Engineer: The target is a PilZ domain-containing protein from Nitrospirota: MVVRKHPRFPVTFSGTLVQPDKLRYPGSLRDLSVKGCRVESIIRPFTGMQLEIHLELPGEATPLTVTKAAVRWTGSAGIGVEFLTVAPPQQERLNRIVQQLSSQAGHA

The starting nanobody, numbered sequentially along its chain, is: QVQLVESGGGLVQAGGSLRLSCAASGFTGSILASAWYRQAPGKQRELVAAIYSDGSTQYADFVKGRFTISRGNAKNTVYLQMNSLSVEDTAVYYCATQIRLGRGITKLYWGQGTQVTVSS

Co-folded model of the target and the binder:
Amino acid sequence: MVVRKHPRFPVTFSGTLVQPDKLRYPGSLRDLSVKGCRVESIIRPFTGMQLEIHLELPGEATPLTVTKAAVRWTGSAGIGVEFLTVAPPQQERLNRIVQQLSSQAGHA
Amino acid sequence: QVQLVESGGGLVQAGGSLRLSCAASGFTGSILASAWYRQAPGKQRELVAAIYSDGSTQYADFVKGRFTISRGNAKNTVYLQMNSLSVEDTAVYYCATQIRLGRGITKLYWGQGTQVTVSS
Repeated sequence: MVVRKHPRFPVTFSGTLVQPDKLRYPGSLRDLSVKGCRVESIIRPFTGMQLEIHLELPGEATPLTVTKAAVRWTGSAGIGVEFLTVAPPQQERLNRIVQQLSSQAGHA
Repeated sequence: QVQLVESGGGLVQAGGSLRLSCAASGFTGSILASAWYRQAPGKQRELVAAIYSDGSTQYADFVKGRFTISRGNAKNTVYLQMNSLSVEDTAVYYCATQIRLGRGITKLYWGQGTQVTVSS
């Protein structure tokens, strides 16, 4: 078994993609890691596009904010996004949710 | 159960027009965005047009003003008016709708597709 340095876990979270002109687009997260996510959305971004992402986490009223992210690929599997800037309190929230997902995958 | 039903496809001569419809049903949430995609044989599915809940729209470059996306009165039906059709527009056209089903739950749904065939 190969363990990746930043494993990705399947999720079904709502998200919002915020483009530089402050336009907001809906997204459906399909996987998540501490370094990025895969998103399904009606928007068609281009590789290298920078955006802000808001994630609606289960059991939390305030969305998790990724201040800057970059589109790394687009394809039939959706949109691949890398997190570039995450403020420290948000990074702690991200680490916690990914840790919870890792624990749930181990029990399943 | 969410259903998207496309209609309005068919055979049309080059230069002609078609109006596609997509009706969404089977949910108690809100529609955040709707779009038309198309897929020709051997090609990847590509965006044609999108309309968002605030009424703003987006079109692929190849549309060049020929197509218009719009919503019906109840916002659960979306249309694609296609004018000045050419053979290169021949494809299966798919409706896509992104729906908020509840707090923290948003899903993207696809219709079954409707064939558009443009003859020269």

Analyst: All the structures and binding outcomes here are computed predictions, not measurements.

Engineer: What verdict would you give the binder mutation Tyr52 to Phe, in CDR2?

Analyst: Favourable; predicted binding goes up, and this candidate becomes the reference. Without its hydroxyl, the ring still lies against target Tyr25 and Ile43 and also reaches Pro26, a largely nonpolar patch. Binder Gln58 gains a hydrogen bond to target Tyr25, which may help too.

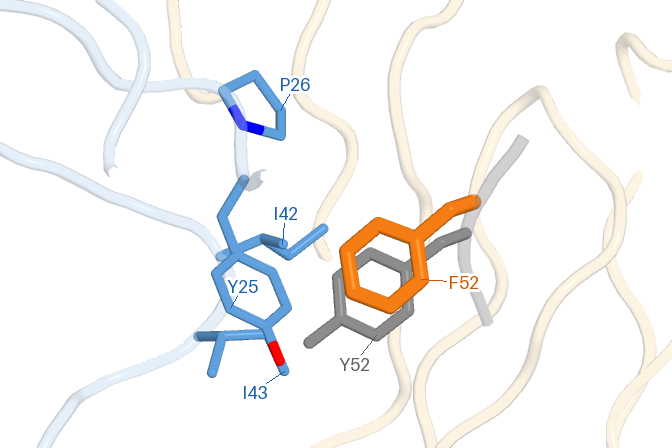
Tyr52 to Phe, with the old side chain gray, the new one orange, and target Tyr25, Pro26, Ile42 and Ile43 blue. Each close-up shows one of several predicted models, with close polar atoms joined by dashes; a bond that most other predictions lack is treated as absent in the text.

Engineer: Does Phe52 to Ala sacrifice binding strength?

Analyst: Yes, predicted strength is sacrificed. Alanine keeps no stable contact where the ring meets target Tyr25, Pro26 and Ile43. Binder Ala33 picks up target Pro26, apparently without making up the difference.

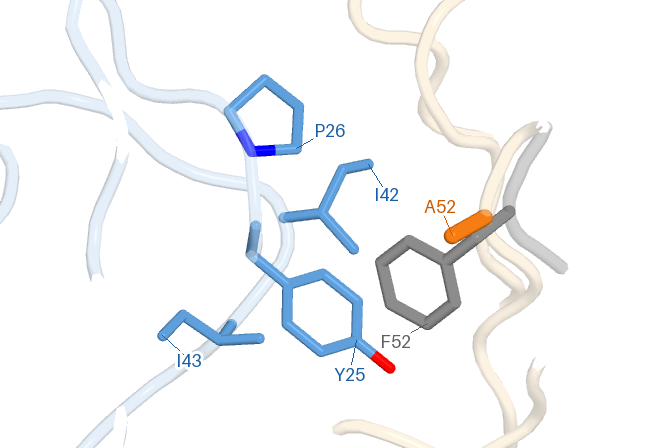
Phe52 to Ala beside target Tyr25, Pro26, Ile42 and Ile43.

Engineer: Is binding better after Ala96 to Leu, in CDR3, or not?

Analyst: Not better; it's predicted to be far worse. Alanine sits against target Ile42, and with leucine the binder cannot be placed reliably. There is probably too little room for the larger side chain.

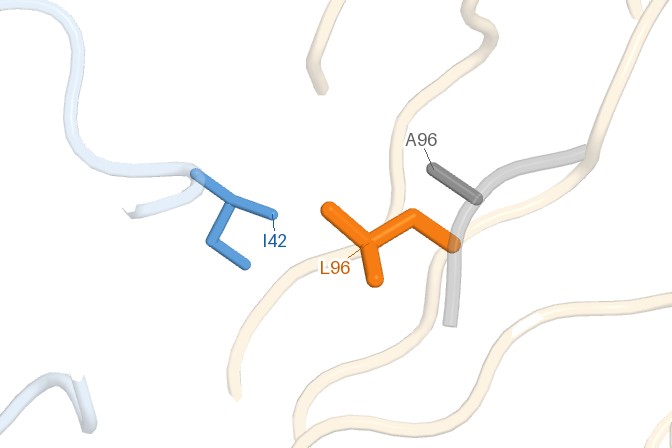
Ala96 to Leu beside target Ile42.

Engineer: Can I order Arg100 to Glu, in CDR3, without worrying about losing binding?

Analyst: No, binding is expected to drop sharply. Arginine forms a salt bridge with target Glu56, whereas this candidate has no dependable bound structure. Turning an attraction into a repulsion between two negative charges is a likely cause.

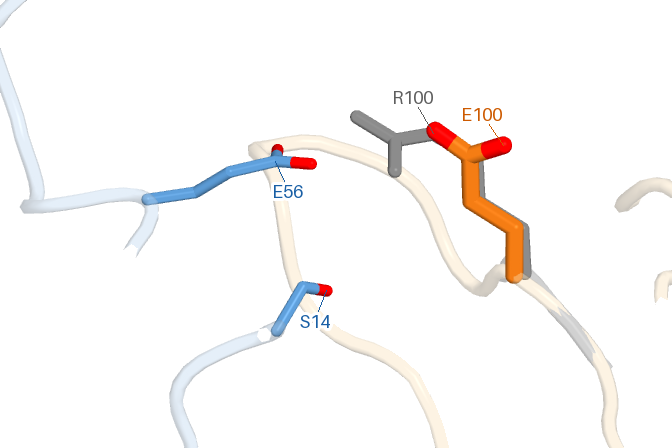
Arg100 to Glu, overlaid on the reference pose, with target Ser14 and Glu56.

Engineer: Summarise the binding consequence of Gln58 to Asn in CDR2 with Ile105 to Tyr in CDR3.

Analyst: Greatly reduced binding is predicted, with no trustworthy pose. In the reference, Gln58 touches and hydrogen-bonds to target Tyr25, while the Ile105 backbone bonds to target Ser14. The shorter amide might fall short, or the tyrosine might fit poorly; the pair doesn't separate them.

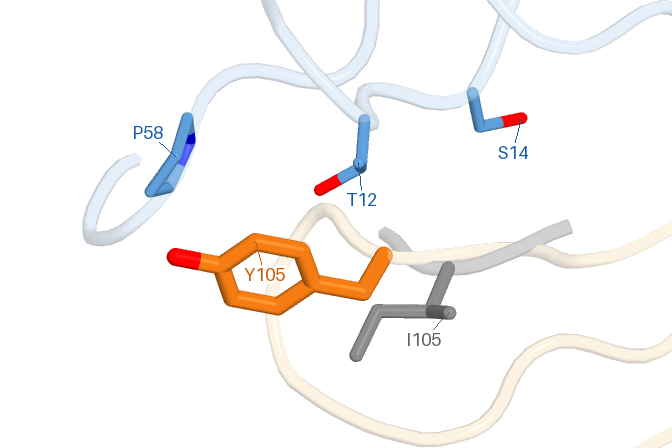
Ile105 to Tyr beside target Thr12, Ser14 and Pro58.

Engineer: Is binding preserved with Ser34 to Arg, in CDR1, plus Ala96 to Gly?

Analyst: No, modelled binding is reduced. Position 34 only grazes target Ile42 either way, while glycine gives up most of alanine's contact with that residue. Binder Tyr37 gains packing there, but the binder's Gly104 backbone loses its hydrogen bond to target Glu56. Either mutation could be responsible.

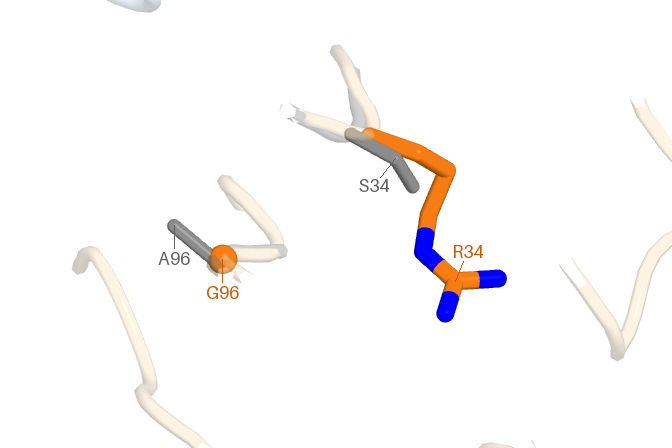
Ser34 to Arg and Ala96 to Gly, with the reference binder overlaid on the candidate's pose.

Engineer: What's your verdict on Phe52 to Val?

Analyst: Neutral; predicted binding is about flat, and Phe52 stays. Valine gives up the ring's contacts and merely brushes target Arg24, while binder Ala33 gains target Pro26. The contacts don't explain why valine is tolerated when alanine isn't.

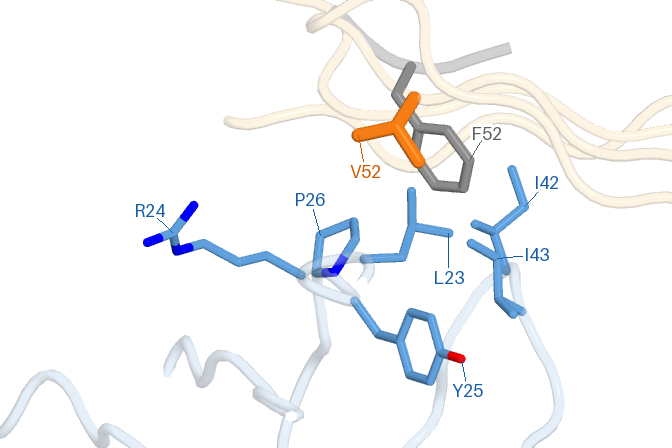
Phe52 to Val among target Arg24, Tyr25, Pro26 and Ile43.

Engineer: Does Gln98 to Gly, in CDR3, sacrifice binding strength?

Analyst: Yes, a great deal in the prediction, which leaves the pose uncertain. Glutamine rests against target Pro26 and hydrogen-bonds to target Ser28 and the backbone of Glu40 and Ile42. Glycine removes that whole side chain and may also loosen the loop.

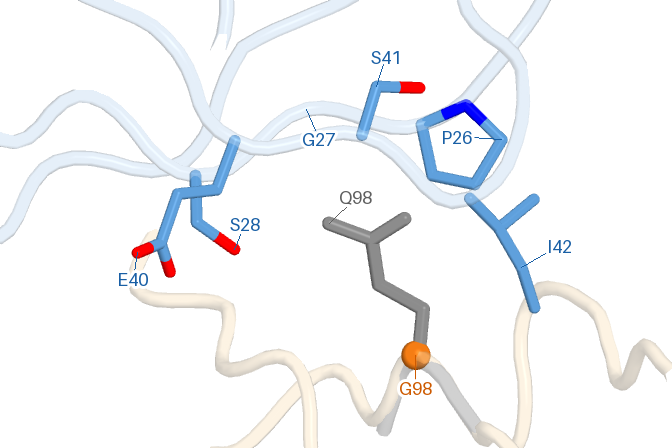
Gln98 to Gly, overlaid on the reference pose, with target Pro26, Ser28, Glu40 and Ile42.

Engineer: Is binding better after Arg100 to Asn and Lys107 to Gly, both in CDR3?

Analyst: No, it's computed to be far worse, with no reliable placement. Short, neutral asparagine cannot replace the salt bridge to target Glu56. Lys107 only skims target Ser28, so I suspect the lost arginine, though added flexibility from glycine could contribute.

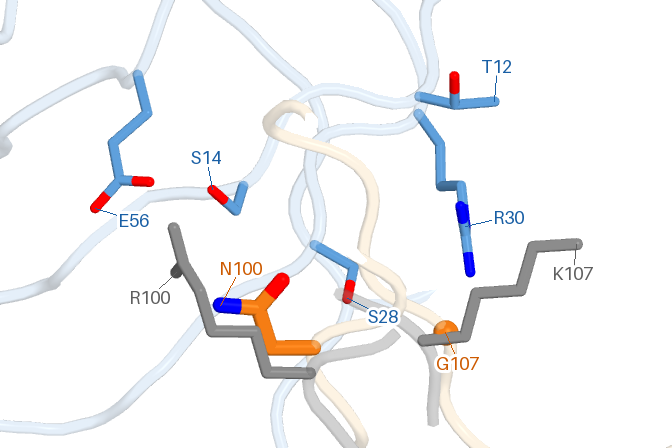
Arg100 to Asn and Lys107 to Gly near target Ser14, Ser28, Arg30 and Glu56.

Engineer: Can I order Gln98 to Leu without worrying about losing binding?

Analyst: Yes, binding is expected to improve, and this becomes the reference. Leucine gives up glutamine's hydrogen bonds but lies against target Gly27 as well as Pro26. Binder Thr106 and Lys107 gain packing with target Ser28 and Thr12, respectively. Nonpolar fit seems to be worth more here than those bonds.

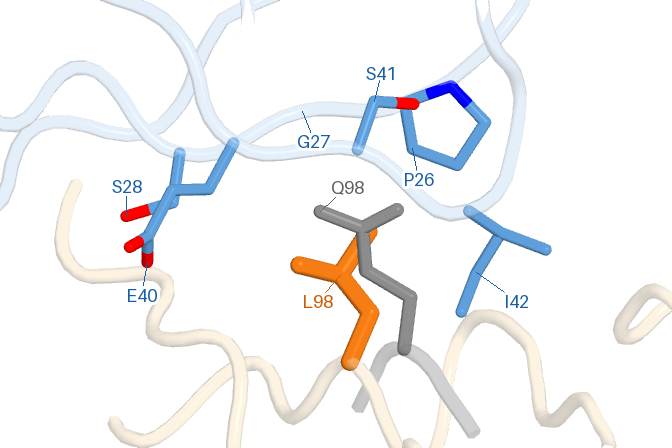
Gln98 to Leu beside target Pro26, Gly27, Ser28, Glu40 and Ile42.

Engineer: Summarise the consequence of Ala35 to Val in CDR1 with Gly104 to Tyr in CDR3.

Analyst: Much weaker predicted binding, in a shifted pose. Glycine's backbone bonds to target Ser14 and Glu56 give way to a backbone bond to Thr12 and contact with Pro58. Valine reaches target Pro26 as well as Ile42. Despite some new packing elsewhere, binder Leu32 and Ala33 lose their contacts with those two, and binder Tyr37 loses its hydrogen bond to the target's Ile42 backbone. Bulk at either site may displace the binder.

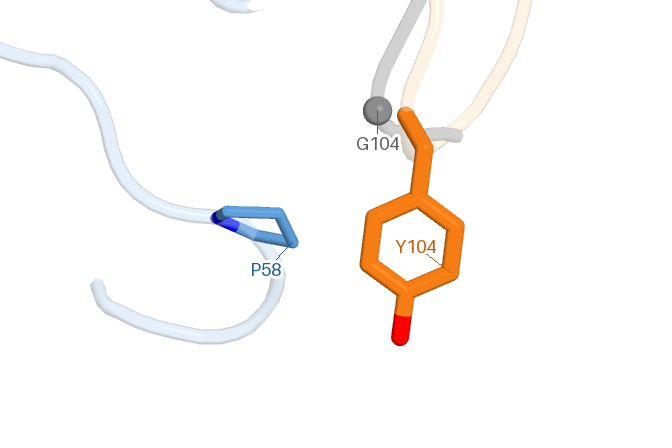
Gly104 to Tyr near target Pro58, with the reference binder overlaid on the candidate's pose.

Engineer: Is binding preserved in the Leu98 to Pro candidate?

Analyst: No, it's predicted to fall steeply, and no convincing complex emerges. Proline probably cannot cover target Pro26 and Gly27 as leucine does, and its ring may distort the backbone here.

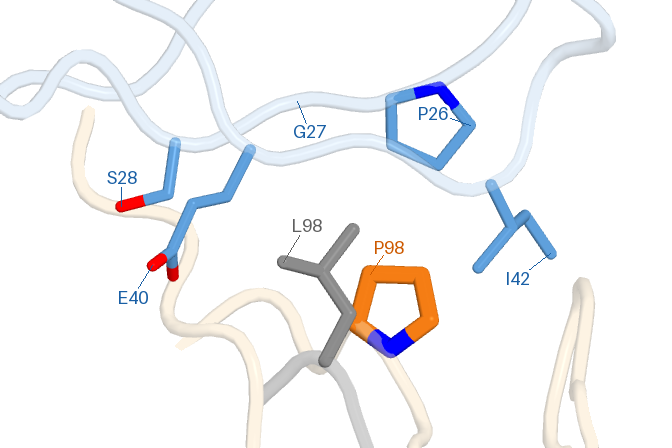
Leu98 to Pro beside target Pro26, Gly27 and Ser28.

Engineer: What verdict would you give Gly104 to Pro with Ile105 to Phe?

Analyst: Favourable; computed binding goes up, and both enter the reference. Proline keeps the backbone bonds to target Ser14 and trades the one to Glu56 for packing against Glu56, Leu57 and Pro58. Phenylalanine loses isoleucine's backbone bond to target Ser14 but touches Phe13 as well as Thr12.

Binder Arg100 gains a hydrogen bond to target Ser14, and binder Arg103 gains a salt bridge to target Glu56 and a bond to the Leu57 backbone. Proline may stiffen the loop while phenylalanine adds nonpolar surface, but neither can take the credit alone.

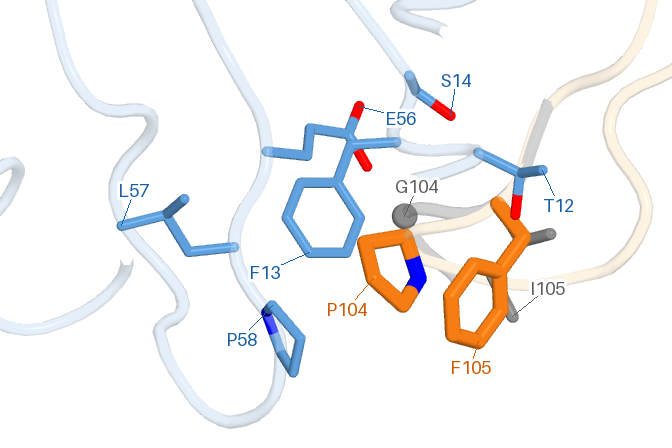
Gly104 to Pro and Ile105 to Phe with target Thr12, Phe13, Ser14, Glu56, Leu57 and Pro58.

Engineer: Does Ala35 to Val on its own sacrifice binding strength?

Analyst: Yes, modelled strength falls. Both residues touch target Ile42, and binder Phe52 now reaches it too, so lost contacts don't explain the result. The branched side chain may be too tight a fit.

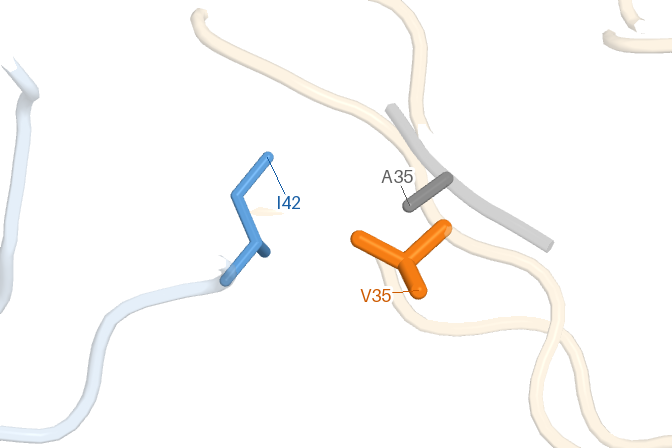
Ala35 to Val beside target Ile42.

Engineer: Is binding better after Pro104 to Tyr and Leu108 to Tyr, both in CDR3?

Analyst: No, it's predicted to be far worse, without a credible bound arrangement. The mutations replace the proline fitted against target Glu56, Leu57 and Pro58 and the leucine resting on target Glu40. Either large ring could be hard to accommodate.

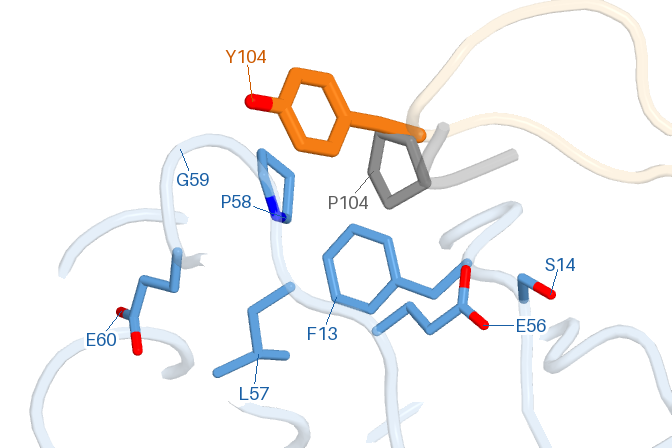
Pro104 to Tyr near target Ser14, Glu56, Leu57 and Pro58.

Engineer: Can I order Gln58 to Ala without worrying about losing binding?

Analyst: Yes, binding is expected to hold about steady, though the reference keeps Gln58. Alanine loses the hydrogen bond and packing with target Tyr25 and only grazes Ile43. Those contacts appear dispensable, perhaps because water can satisfy the same polar groups.

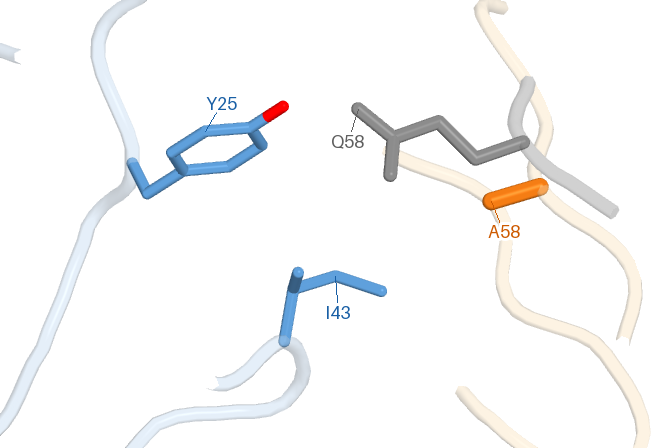
Gln58 to Ala beside target Tyr25 and Ile43.

Engineer: Summarise the binding consequence of Phe52 to Ile.

Analyst: Reduced binding is predicted. Isoleucine keeps target Tyr25 and Pro26 but misses Ile43, and binder Arg100 and the Thr106 backbone lose hydrogen bonds to target Ser14. Since valine is tolerated in an earlier reference, size alone doesn't account for this position.

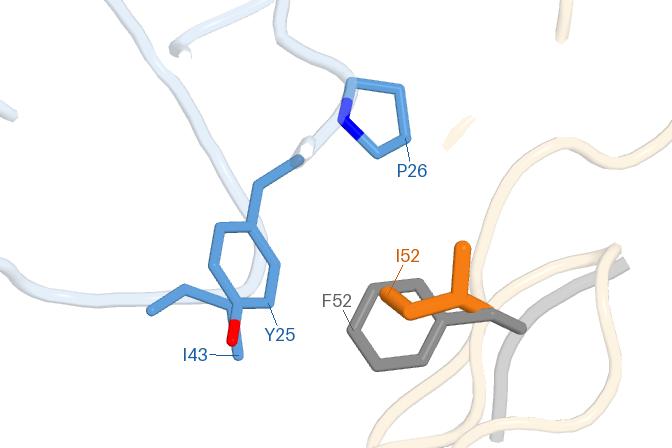
Phe52 to Ile beside target Tyr25, Pro26 and Ile43.

Engineer: Is binding preserved in the Leu108 to His candidate?

Analyst: No, computed binding is greatly reduced. Histidine still lies against target Glu40, and binder Lys107 even gains target Thr12 and escapes the like charge of target Arg30. The contacts don't explain the loss, though the site may prefer an aliphatic side chain to a polar ring.

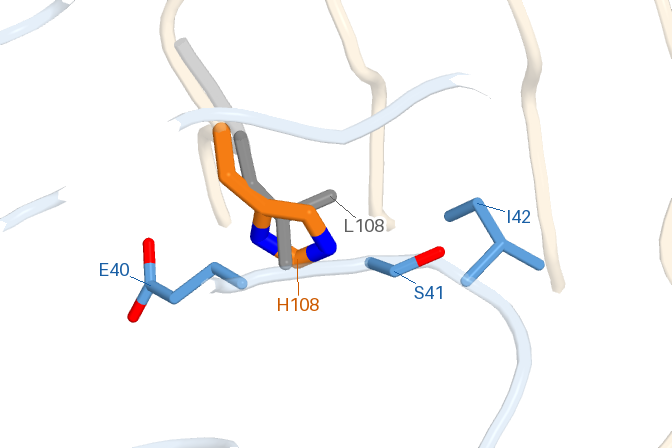
Leu108 to His beside target Glu40, Ser41 and Ile42.

Engineer: What's your verdict on Pro104 to Leu?

Analyst: Strongly unfavourable; predicted binding goes far down. Leucine keeps the backbone bonds to target Ser14 and touches Glu56 and Pro58, but misses Leu57. Binder Arg100 loses both its bond to target Ser14 and its salt bridge to Glu56, while binder Leu98 trades target Gly27 for Ile42. A larger residue here seems to disturb the rest of CDR3.

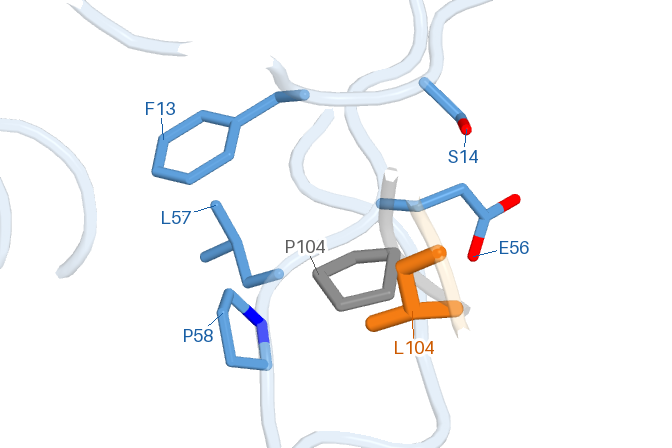
Pro104 to Leu with target Ser14, Glu56, Leu57 and Pro58.

Engineer: Which candidate is best overall?

Analyst: The one carrying Tyr52 to Phe, Gln98 to Leu, Gly104 to Pro and Ile105 to Phe, which is predicted to bind far better than the start and has a confidently modelled interface: QVQLVESGGGLVQAGGSLRLSCAASGFTGSILASAWYRQAPGKQRELVAAIFSDGSTQYADFVKGRFTISRGNAKNTVYLQMNSLSVEDTAVYYCATLIRLGRPFTKLYWGQGTQVTVSS

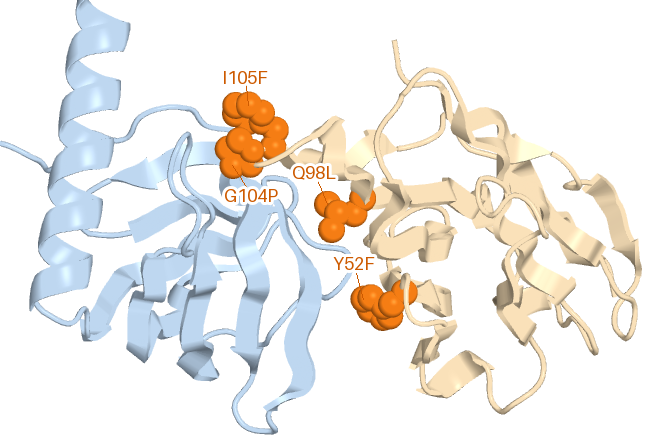
The whole final complex, with the target pale blue, the binder pale orange and the side chains that differ from the start as orange spheres.

Engineer: What does this target want from a binder?

Analyst: The predictions favour an interface carried mainly by CDR3. That means leucine at 98 against target Pro26 and Gly27, positively charged arginine at 100 facing target Glu56, and leucine at 108 against target Glu40. They also favour compact proline at 104, with its backbone bonded to target Ser14, paired with phenylalanine at 105 against target Thr12 and Phe13. Small alanines at binder positions 35 and 96 suit target Ile42. Phenylalanine at 52 suits target Tyr25, Pro26 and Ile43, although valine is comparable where tried, and binder Gln58 can give way to alanine.

The predictions argue against larger side chains at binder positions 35, 96 and 104, glycine or proline at 98, a negative charge at 100, a polar ring at 108, and alanine or isoleucine at 52.